# Fitting a nanobody to an OmpR/PhoB-type domain

The surface in play runs along the target's N-terminal strand, across neighbouring helices and out to its C-terminal tail, mixing oily side chains with charged ones. The target is a bacterial OmpR/PhoB-type domain-containing protein, and the binder is a nanobody.

Target sequence: MNGREVKLTRKEFDLLADLLRNRGRVQRRERLLQRVWGYEYPGETRTVDVHVRRLRKKLGPPADDWIETVVGVGYRVRAGD

Starting nanobody: QVQLVESGGGLVQAGGSLRLSCAASGATSSILIMTWFRQAPGKEREFVAAVLWDAGLTTYLPSVKGRFTISRDNAKNTVYLQMSSLKPEDTAVYYCGGLRLTFSTSPELYDYWGQGTQVTVSS

The two are predicted to dock like this:
Amino acid sequence: MNGREVKLTRKEFDLLADLLRNRGRVQRRERLLQRVWGYEYPGETRTVDVHVRRLRKKLGPPADDWIETVVGVGYRVRAGD
Amino acid sequence: QVQLVESGGGLVQAGGSLRLSCAASGATSSILIMTWFRQAPGKEREFVAAVLWDAGLTTYLPSVKGRFTISRDNAKNTVYLQMSSLKPEDTAVYYCGGLRLTFSTSPELYDYWGQGTQVTVSS
């Protein structure tokens, strides 16, 4: 019987935690970049997109349903039903 | 360490209902996601339903959506799977599993599994 293993990098973990902390509310990619990577991080907001893709892959079906892309804006973890 | 114990399985007629329980004990505060899987003989283990422990957010295998409901009781550290409108194809051993997250570039994260509970749906 194989258990499920999920290993997250520091930034993947921090991004997930930020989305969960703000669940129900759309988080703009720029704000996610600032909060998770820092105000002086020189990278582009595409960094957020790459990490969300990695989270979805690593967490599997729950993440595909729970982490929503808001086109042109950013991401949201659903508030729940 | 976390231990998971499933219960509530049994034999039921098609169209019937069962409620499975998954009791968690030990260091349960580190569990983020509780998941039900099932495995029929000769088949791979299949995702059935999951609930986010902190937020009550749920998701389901499409074939059980509308028939199964996952829920939790945080006071008892227990997750439930309410199964309704059961079909013979739902026959399987049902397992609960916990997902824990670690910050690490190394060692394996253990997902804890219970022993499983048999659900048989007769036509």

Every structure and binding effect here is computed, and none is measured. Numbering is sequential along each chain, not by an antibody scheme. Each candidate adds substitutions to the incumbent, the best design so far, and is judged against it.

## 1. Glu108Thr + Tyr110Arg

The short version for this pair: likely much better binding. The starting nanobody has no dependable modelled position, but now both CDR3 residues meet the target's Glu5, Arg110 through a salt bridge. Removing a negative charge and adding a positive one plausibly suits that acidic neighbour, though their shares cannot be separated. This becomes the incumbent.

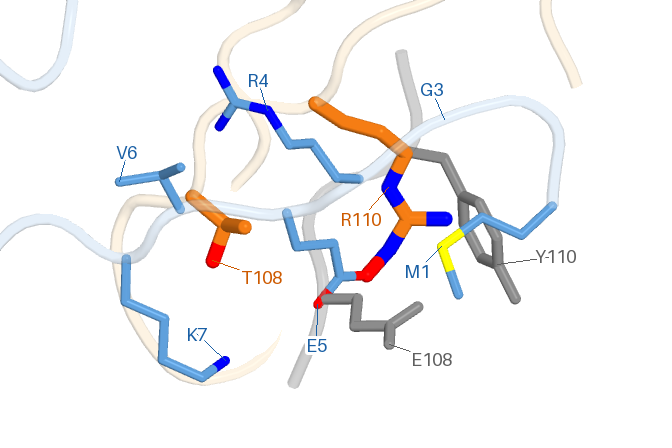
Glu108Thr + Tyr110Arg near the target's Glu5, with old side chains gray, new ones orange and target residues blue. Throughout, dashed lines are the polar contacts of just the one model drawn; the text follows the consensus of the predictions, so the two can differ.

## 2. Ile33Leu + Arg110Ser

The model reports impaired binding. In CDR1, leucine touches the target's Trp66 as isoleucine did. Ser110 still meets the target's Glu5 but cannot form the salt bridge, the likelier source of the loss.

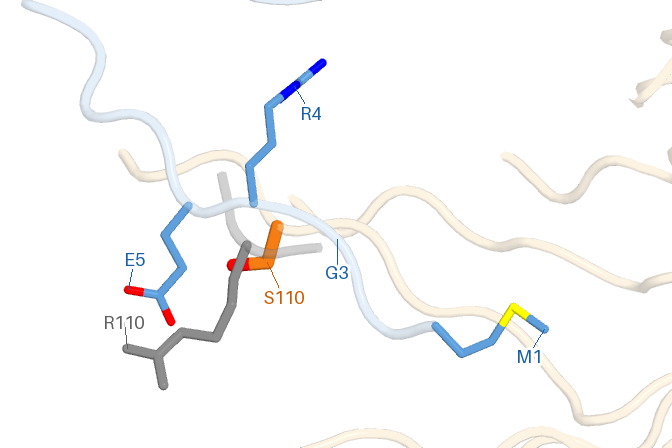
Arg110Ser beside the target's Glu5.

## 3. Leu52Ile

This variant's affinity probably sinks far below the incumbent's. Leu52 in CDR2 rests against the target's Trp66, and with isoleucine the model cannot place the binder reliably. The two are equally oily, so branching nearer the backbone may spoil the fit.

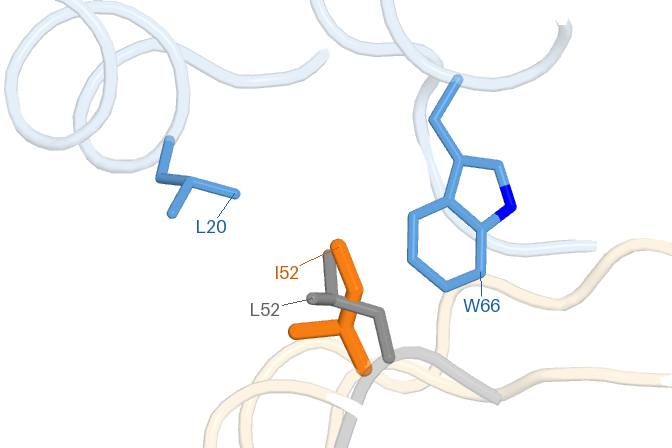
Leu52Ile with the target's Leu20 and Trp66.

## 4. Pro107Met + Arg110Tyr

The predicted outcome is a large loss of binding. Met107 keeps the backbone hydrogen bond to the target's Leu8 and the contact with its Phe13, but no longer nestles against Leu8. Tyr110 gives up the salt bridge, and the binder's Leu109 leaves the target's Lys58 and Leu59 for Val6.

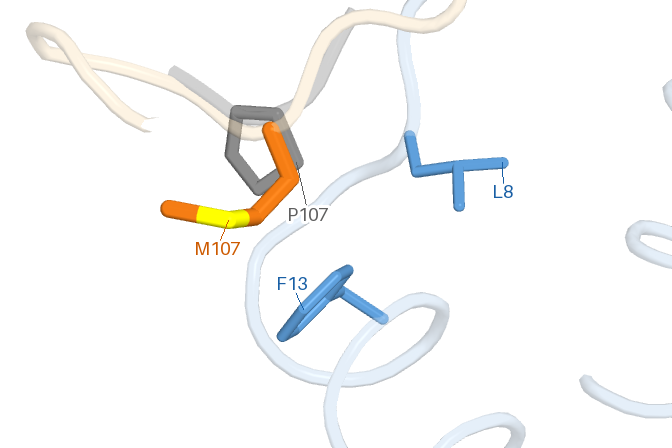
Pro107Met with the target's Leu8 and Phe13.

## 5. Phe103Trp

The computed effect on binding is neutral. Either aromatic ring leans on the target's Phe13, suggesting room for the larger one. The binder's Trp113 also reaches the target's Met1, without evident benefit. The incumbent stays.

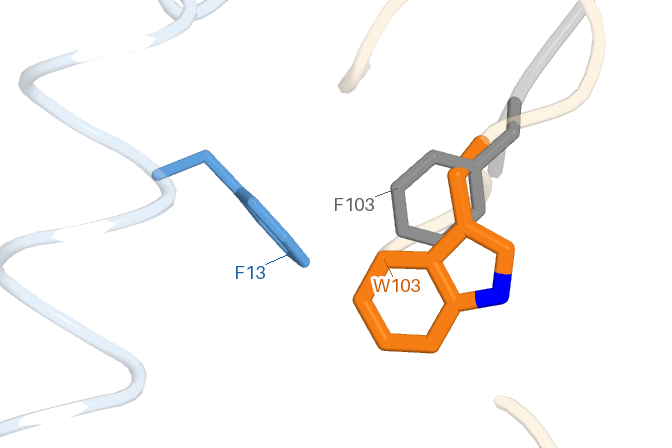
Phe103Trp beside the target's Phe13.

## 6. Thr105Ile + Pro107Arg

Together these are predicted to weaken binding greatly, leaving no trustworthy arrangement of the complex. Thr105 has no lasting target contact, while Pro107 lies against the target's Leu8 and Phe13. A long, charged arginine seems ill suited to that oily spot.

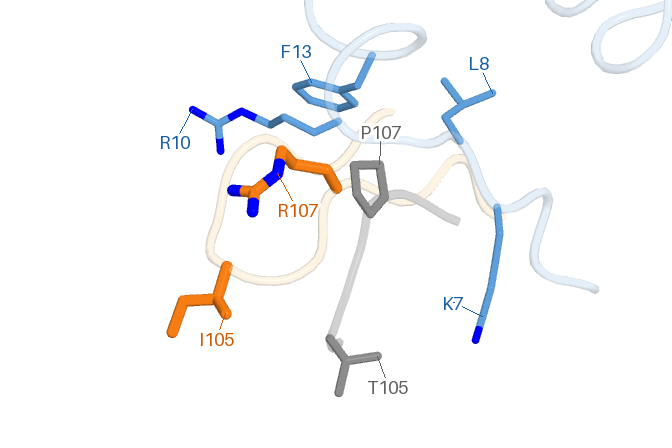
Thr105Ile + Pro107Arg near the target's Lys7, Leu8, Arg10 and Phe13.

## 7. Pro107Tyr + Thr108Glu

In short: likely much worse binding. Tyr107 keeps proline's contacts and adds the target's Arg10. Glu108 touches the target's Lys7 but brings negative charge close to its Glu5, a probable repulsion. The binder's Leu99 and Leu109 both lose the target's Leu59.

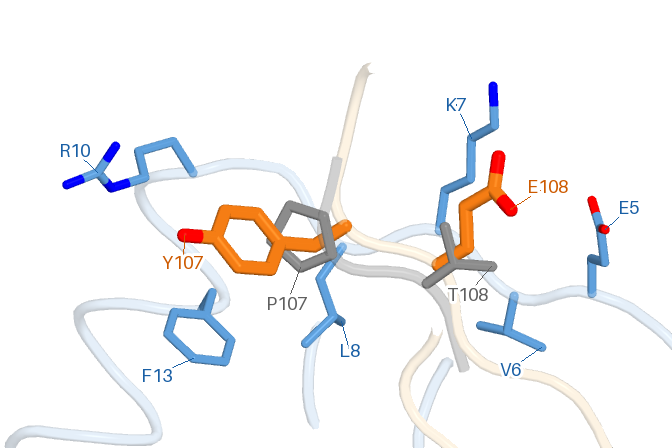
Pro107Tyr + Thr108Glu along the target's Glu5, Lys7, Leu8, Arg10 and Phe13.

## 8. Thr105Ile + Thr108Ser + Arg110Tyr

The model returns severely impaired binding. Ile105 only grazes the target's Arg10. Ser108 hydrogen-bonds to the target's Glu5 and touches Lys7, but Tyr110 forfeits the salt bridge, and the binder's Pro107 loses its snug contact with the target's Leu8. The new hydrogen bond apparently cannot compensate.

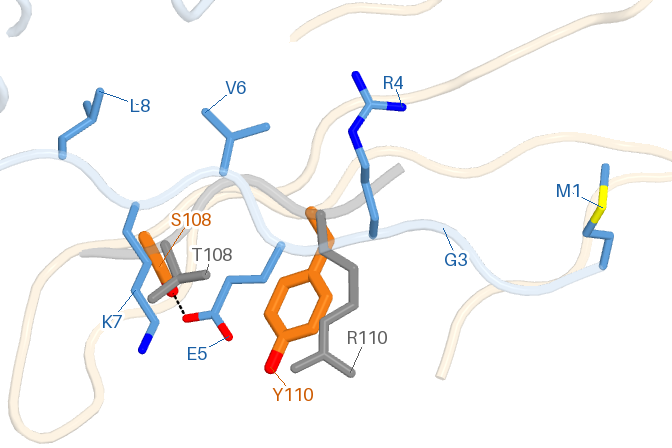
Thr108Ser + Arg110Tyr near the target's Glu5 and Lys7.

## 9. Pro107Gly

Affinity probably falls below the incumbent's. Glycine preserves the backbone hydrogen bond to the target's Leu8 but has no side chain to press against Leu8 and Phe13. This lone substitution suggests that proline's ring matters, through those contacts, its stiffness or both.

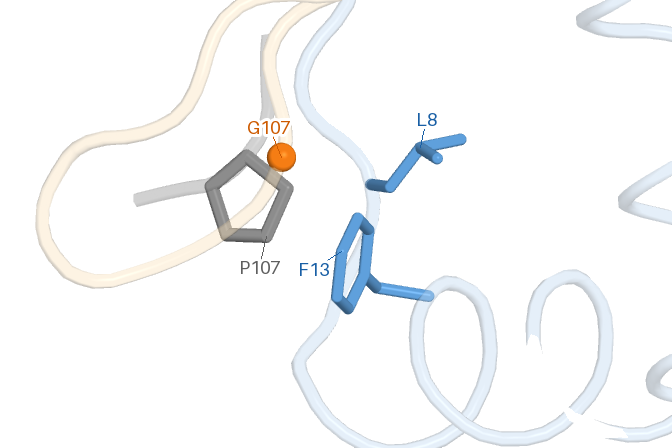
Pro107Gly with the target's Leu8 and Phe13.

## 10. Thr108Ile + Arg110Tyr

The expected outcome is a loss of binding. Both new residues touch the target's Glu5, but the salt bridge disappears. The binder's Pro107 also loses the target's Leu8, backbone bond included, so the disturbance seems to spread along CDR3.

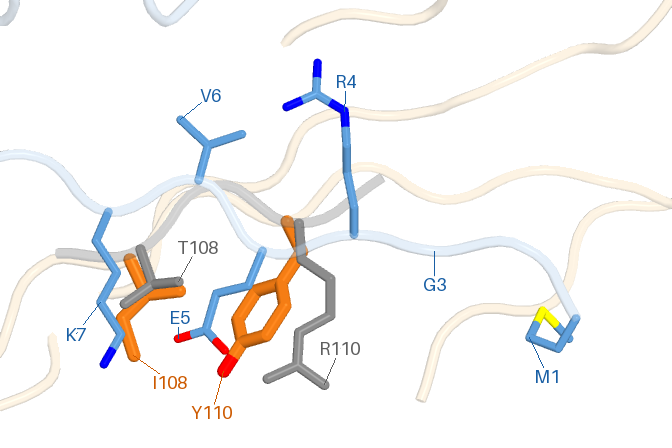
Thr108Ile + Arg110Tyr around the target's Glu5.

## 11. Thr58Arg + Leu101Gln + Thr105Ile

The modelled effect is a steep reduction in binding, with no credible docking. In the incumbent, Thr58 makes backbone hydrogen bonds with the target's Trp66 and Arg78, Leu101 meets its Phe13, and Thr105 has no steady partner. Arginine's bulk or glutamine's polarity could be responsible.

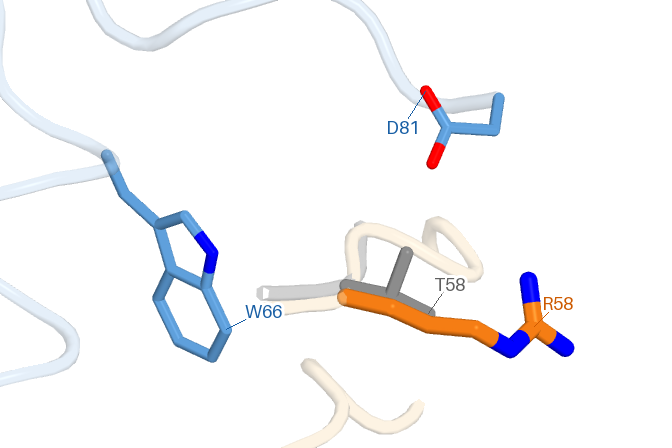
Thr58Arg with the target's Trp66 and Asp81.

## 12. Ala55Val + Thr59Tyr + Ser106Thr

This trio is predicted to improve binding greatly. Thr59 touches the target's Pro62, Asp65 and Trp66, hydrogen-bonding to Asp65. The longer Tyr59 keeps Trp66 and instead reaches Arg78 and Gly80, bonding to Arg78's backbone. The binder's Thr58 gains a backbone bond with the target's Asp81.

Val55 retains alanine's contact with the target's Arg23, and Thr106 settles against its Lys7, which serine only brushed. A better hold on the tail may explain the gain, but no substitution is isolated. All three enter the incumbent.

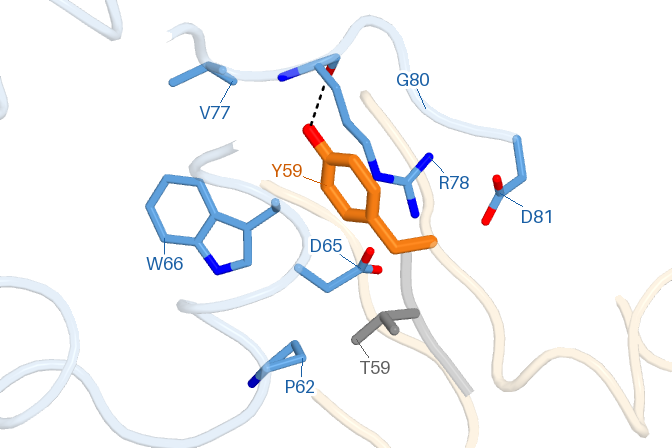
Thr59Tyr among the target's Pro62, Asp65, Trp66, Arg78 and Gly80.

## 13. Thr108Ser

The short version: likely far worse binding. Thr108 lies against the target's Glu5, and serine leaves the binder's placement uncertain. Threonine's extra methyl may help shape this stretch of CDR3, though the contacts alone do not explain so large a drop.

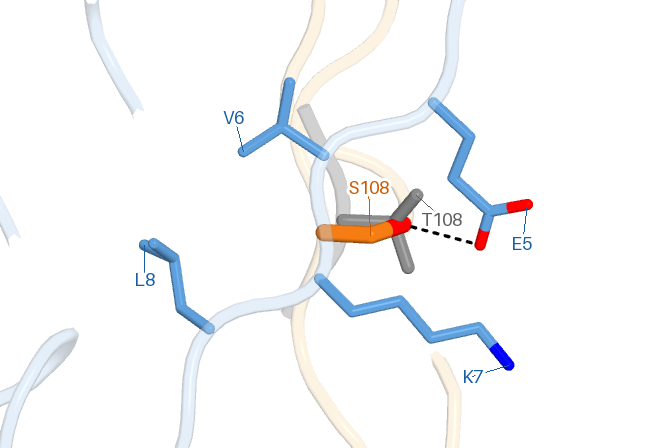
Thr108Ser near the target's Glu5 and Lys7.

## 14. Leu57Ile + Leu101Lys + Pro107Phe

The model gives heavily impaired binding and no reliable complex. Leu57 normally touches the target's Arg23 and Ala79, while Leu101 and Pro107 share its Phe13. Adding charge and bulk around that ring could hurt, as could reshaping position 57.

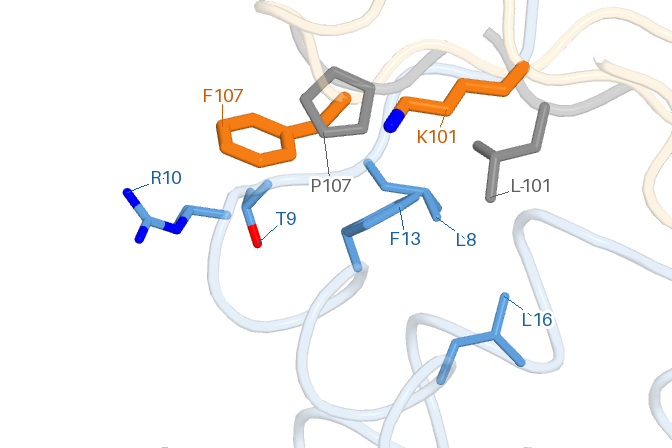
Leu101Lys + Pro107Phe around the target's Leu8 and Phe13.

## 15. Ile33Lys + Pro107Glu + Tyr112Ser

Affinity probably drops far below the incumbent's, and the binder finds no convincing position. Charged residues replace oily ones facing the target's Trp66, Leu8 and Phe13, while serine removes the ring lying over its Gly3. Any of these could contribute.

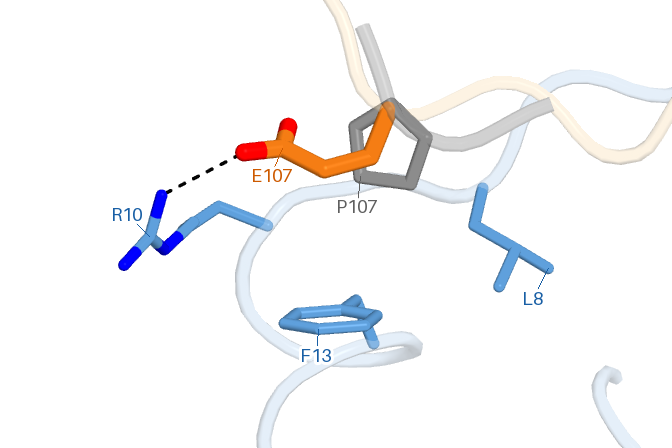
Pro107Glu near the target's Leu8, Arg10 and Phe13.

## 16. Leu109Thr

The computed outcome is a large loss of binding. Leu109 bonds backbone to backbone with the target's Val6 and tucks against Leu8, Lys58 and Leu59. Threonine instead touches the target's Glu5, and the whole binder shifts. Being shorter and more polar, it presumably cannot fill leucine's niche.

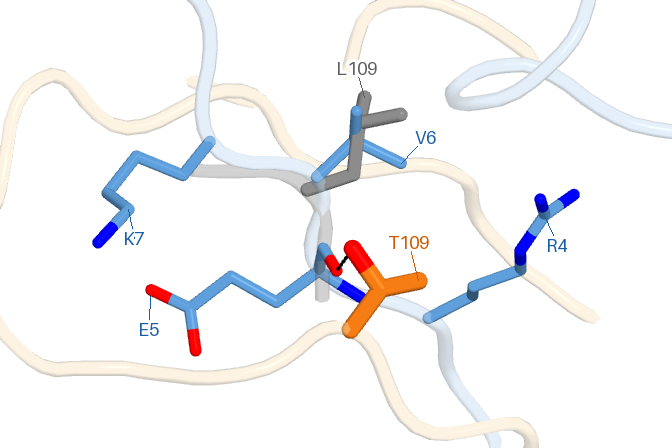
Leu109Thr near the target's Glu5 and Val6, with the old binder overlaid on the new pose.

## 17. Asp111His

The predicted effect on binding is an improvement. Histidine keeps the backbone bonds to the target's Gly3 and Arg4, and trades aspartate's salt bridge with Arg4 for a hydrogen bond to the backbone of the target's Lys58. The binder's Phe103 also picks up the target's Phe13. Linking strand to helix may be worth more here than the charge pair. His111 joins the incumbent.

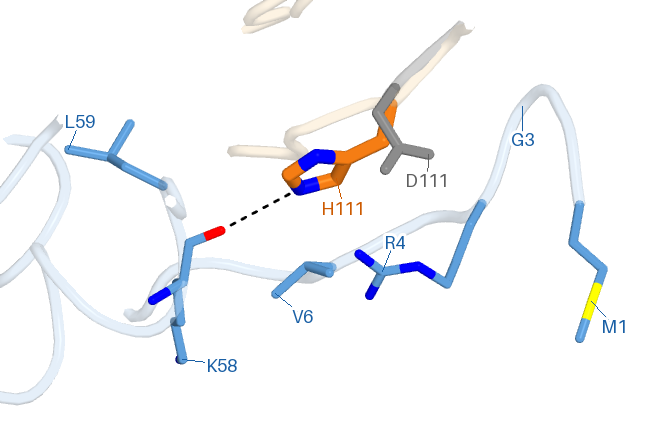
Asp111His with the target's Gly3, Arg4 and Lys58.

## 18. Tyr112Gln

This substitution is expected to weaken binding sharply. Tyrosine covers the target's Asn2 and Gly3, whereas glutamine merely skims Gly3. Farther off, the binder's Leu52 loses the target's Trp66. A flat ring probably suits the backbone that glycine leaves exposed.

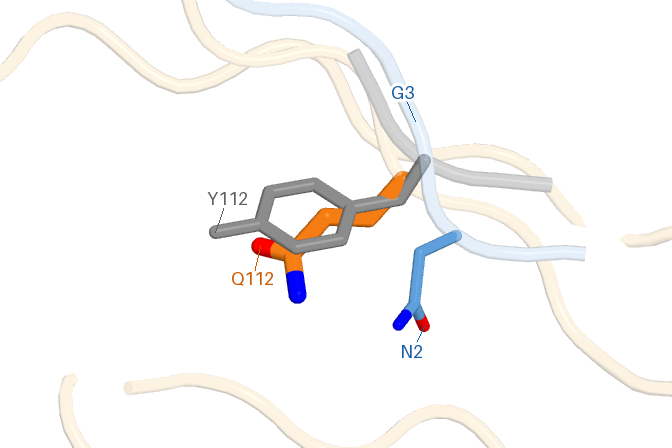
Tyr112Gln beside the target's Asn2 and Gly3.

## 19. Leu52Ile + Tyr59Leu

In brief: likely much worse binding, with no dependable placement. Both positions touch the target's Trp66 in the incumbent, and leucine lacks tyrosine's hydroxyl for bonding to the target's Arg78. Leu52Ile was already damaging alone, so the cost of Tyr59Leu remains unknown.

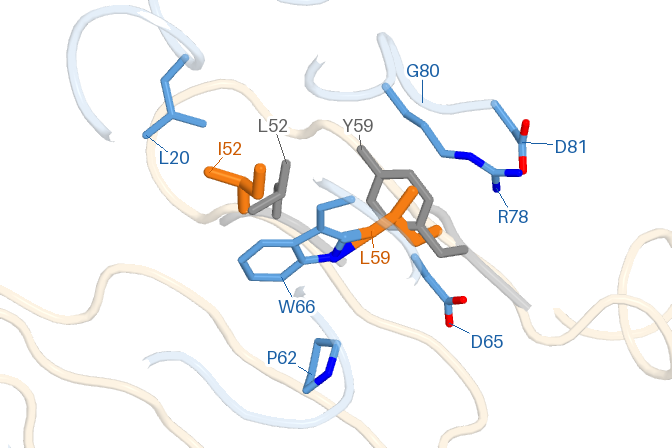
Leu52Ile + Tyr59Leu near the target's Trp66, Arg78 and Gly80.

## What this target wants

The best design is candidate 17, carrying Ala55Val + Thr59Tyr + Ser106Thr + Glu108Thr + Tyr110Arg + Asp111His. Its interface is confidently modelled, and it is predicted to bind far better than the starting nanobody.

Final nanobody: QVQLVESGGGLVQAGGSLRLSCAASGATSSILIMTWFRQAPGKEREFVAAVLWDVGLTYYLPSVKGRFTISRDNAKNTVYLQMSSLKPEDTAVYYCGGLRLTFSTTPTLRHYWGQGTQVTVSS

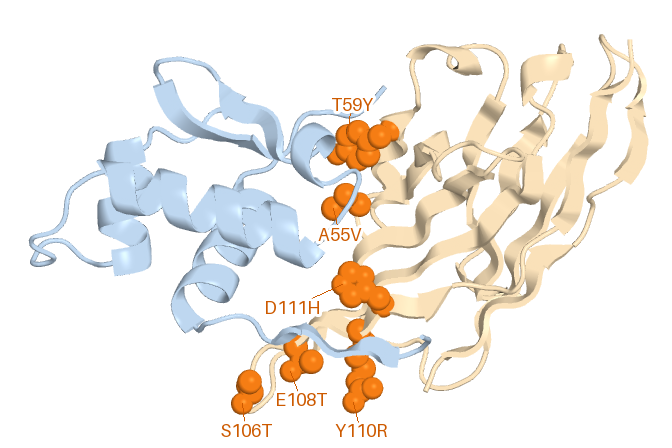
The final complex, with the target pale blue, the binder pale orange and side chains that differ from the start as orange spheres.

The predictions favor a CDR3 that runs along the target's N-terminal strand, held by backbone hydrogen bonds from binder positions 107, 109 and 111. They prefer compact Pro107 against the target's Leu8 and Phe13, Leu109 reaching its Leu59, His111 reaching its Lys58, and aromatic Tyr112 over its Gly3. Facing the target's Glu5, they favor Thr108 and positively charged Arg110. Position 103 accepts either phenylalanine or tryptophan.

Around the target's Trp66 and tail, the predictions favor oily Ile33 and Leu52, along with Tyr59, whose gain is shared with Val55 and Thr106.

They argue against negative charge near the target's Glu5, charged side chains on its oily patches, and shrinking binder positions 107, 108, 109 or 112. Even conservative swaps need care, since Leu52Ile and Thr108Ser each bring a large predicted loss alone.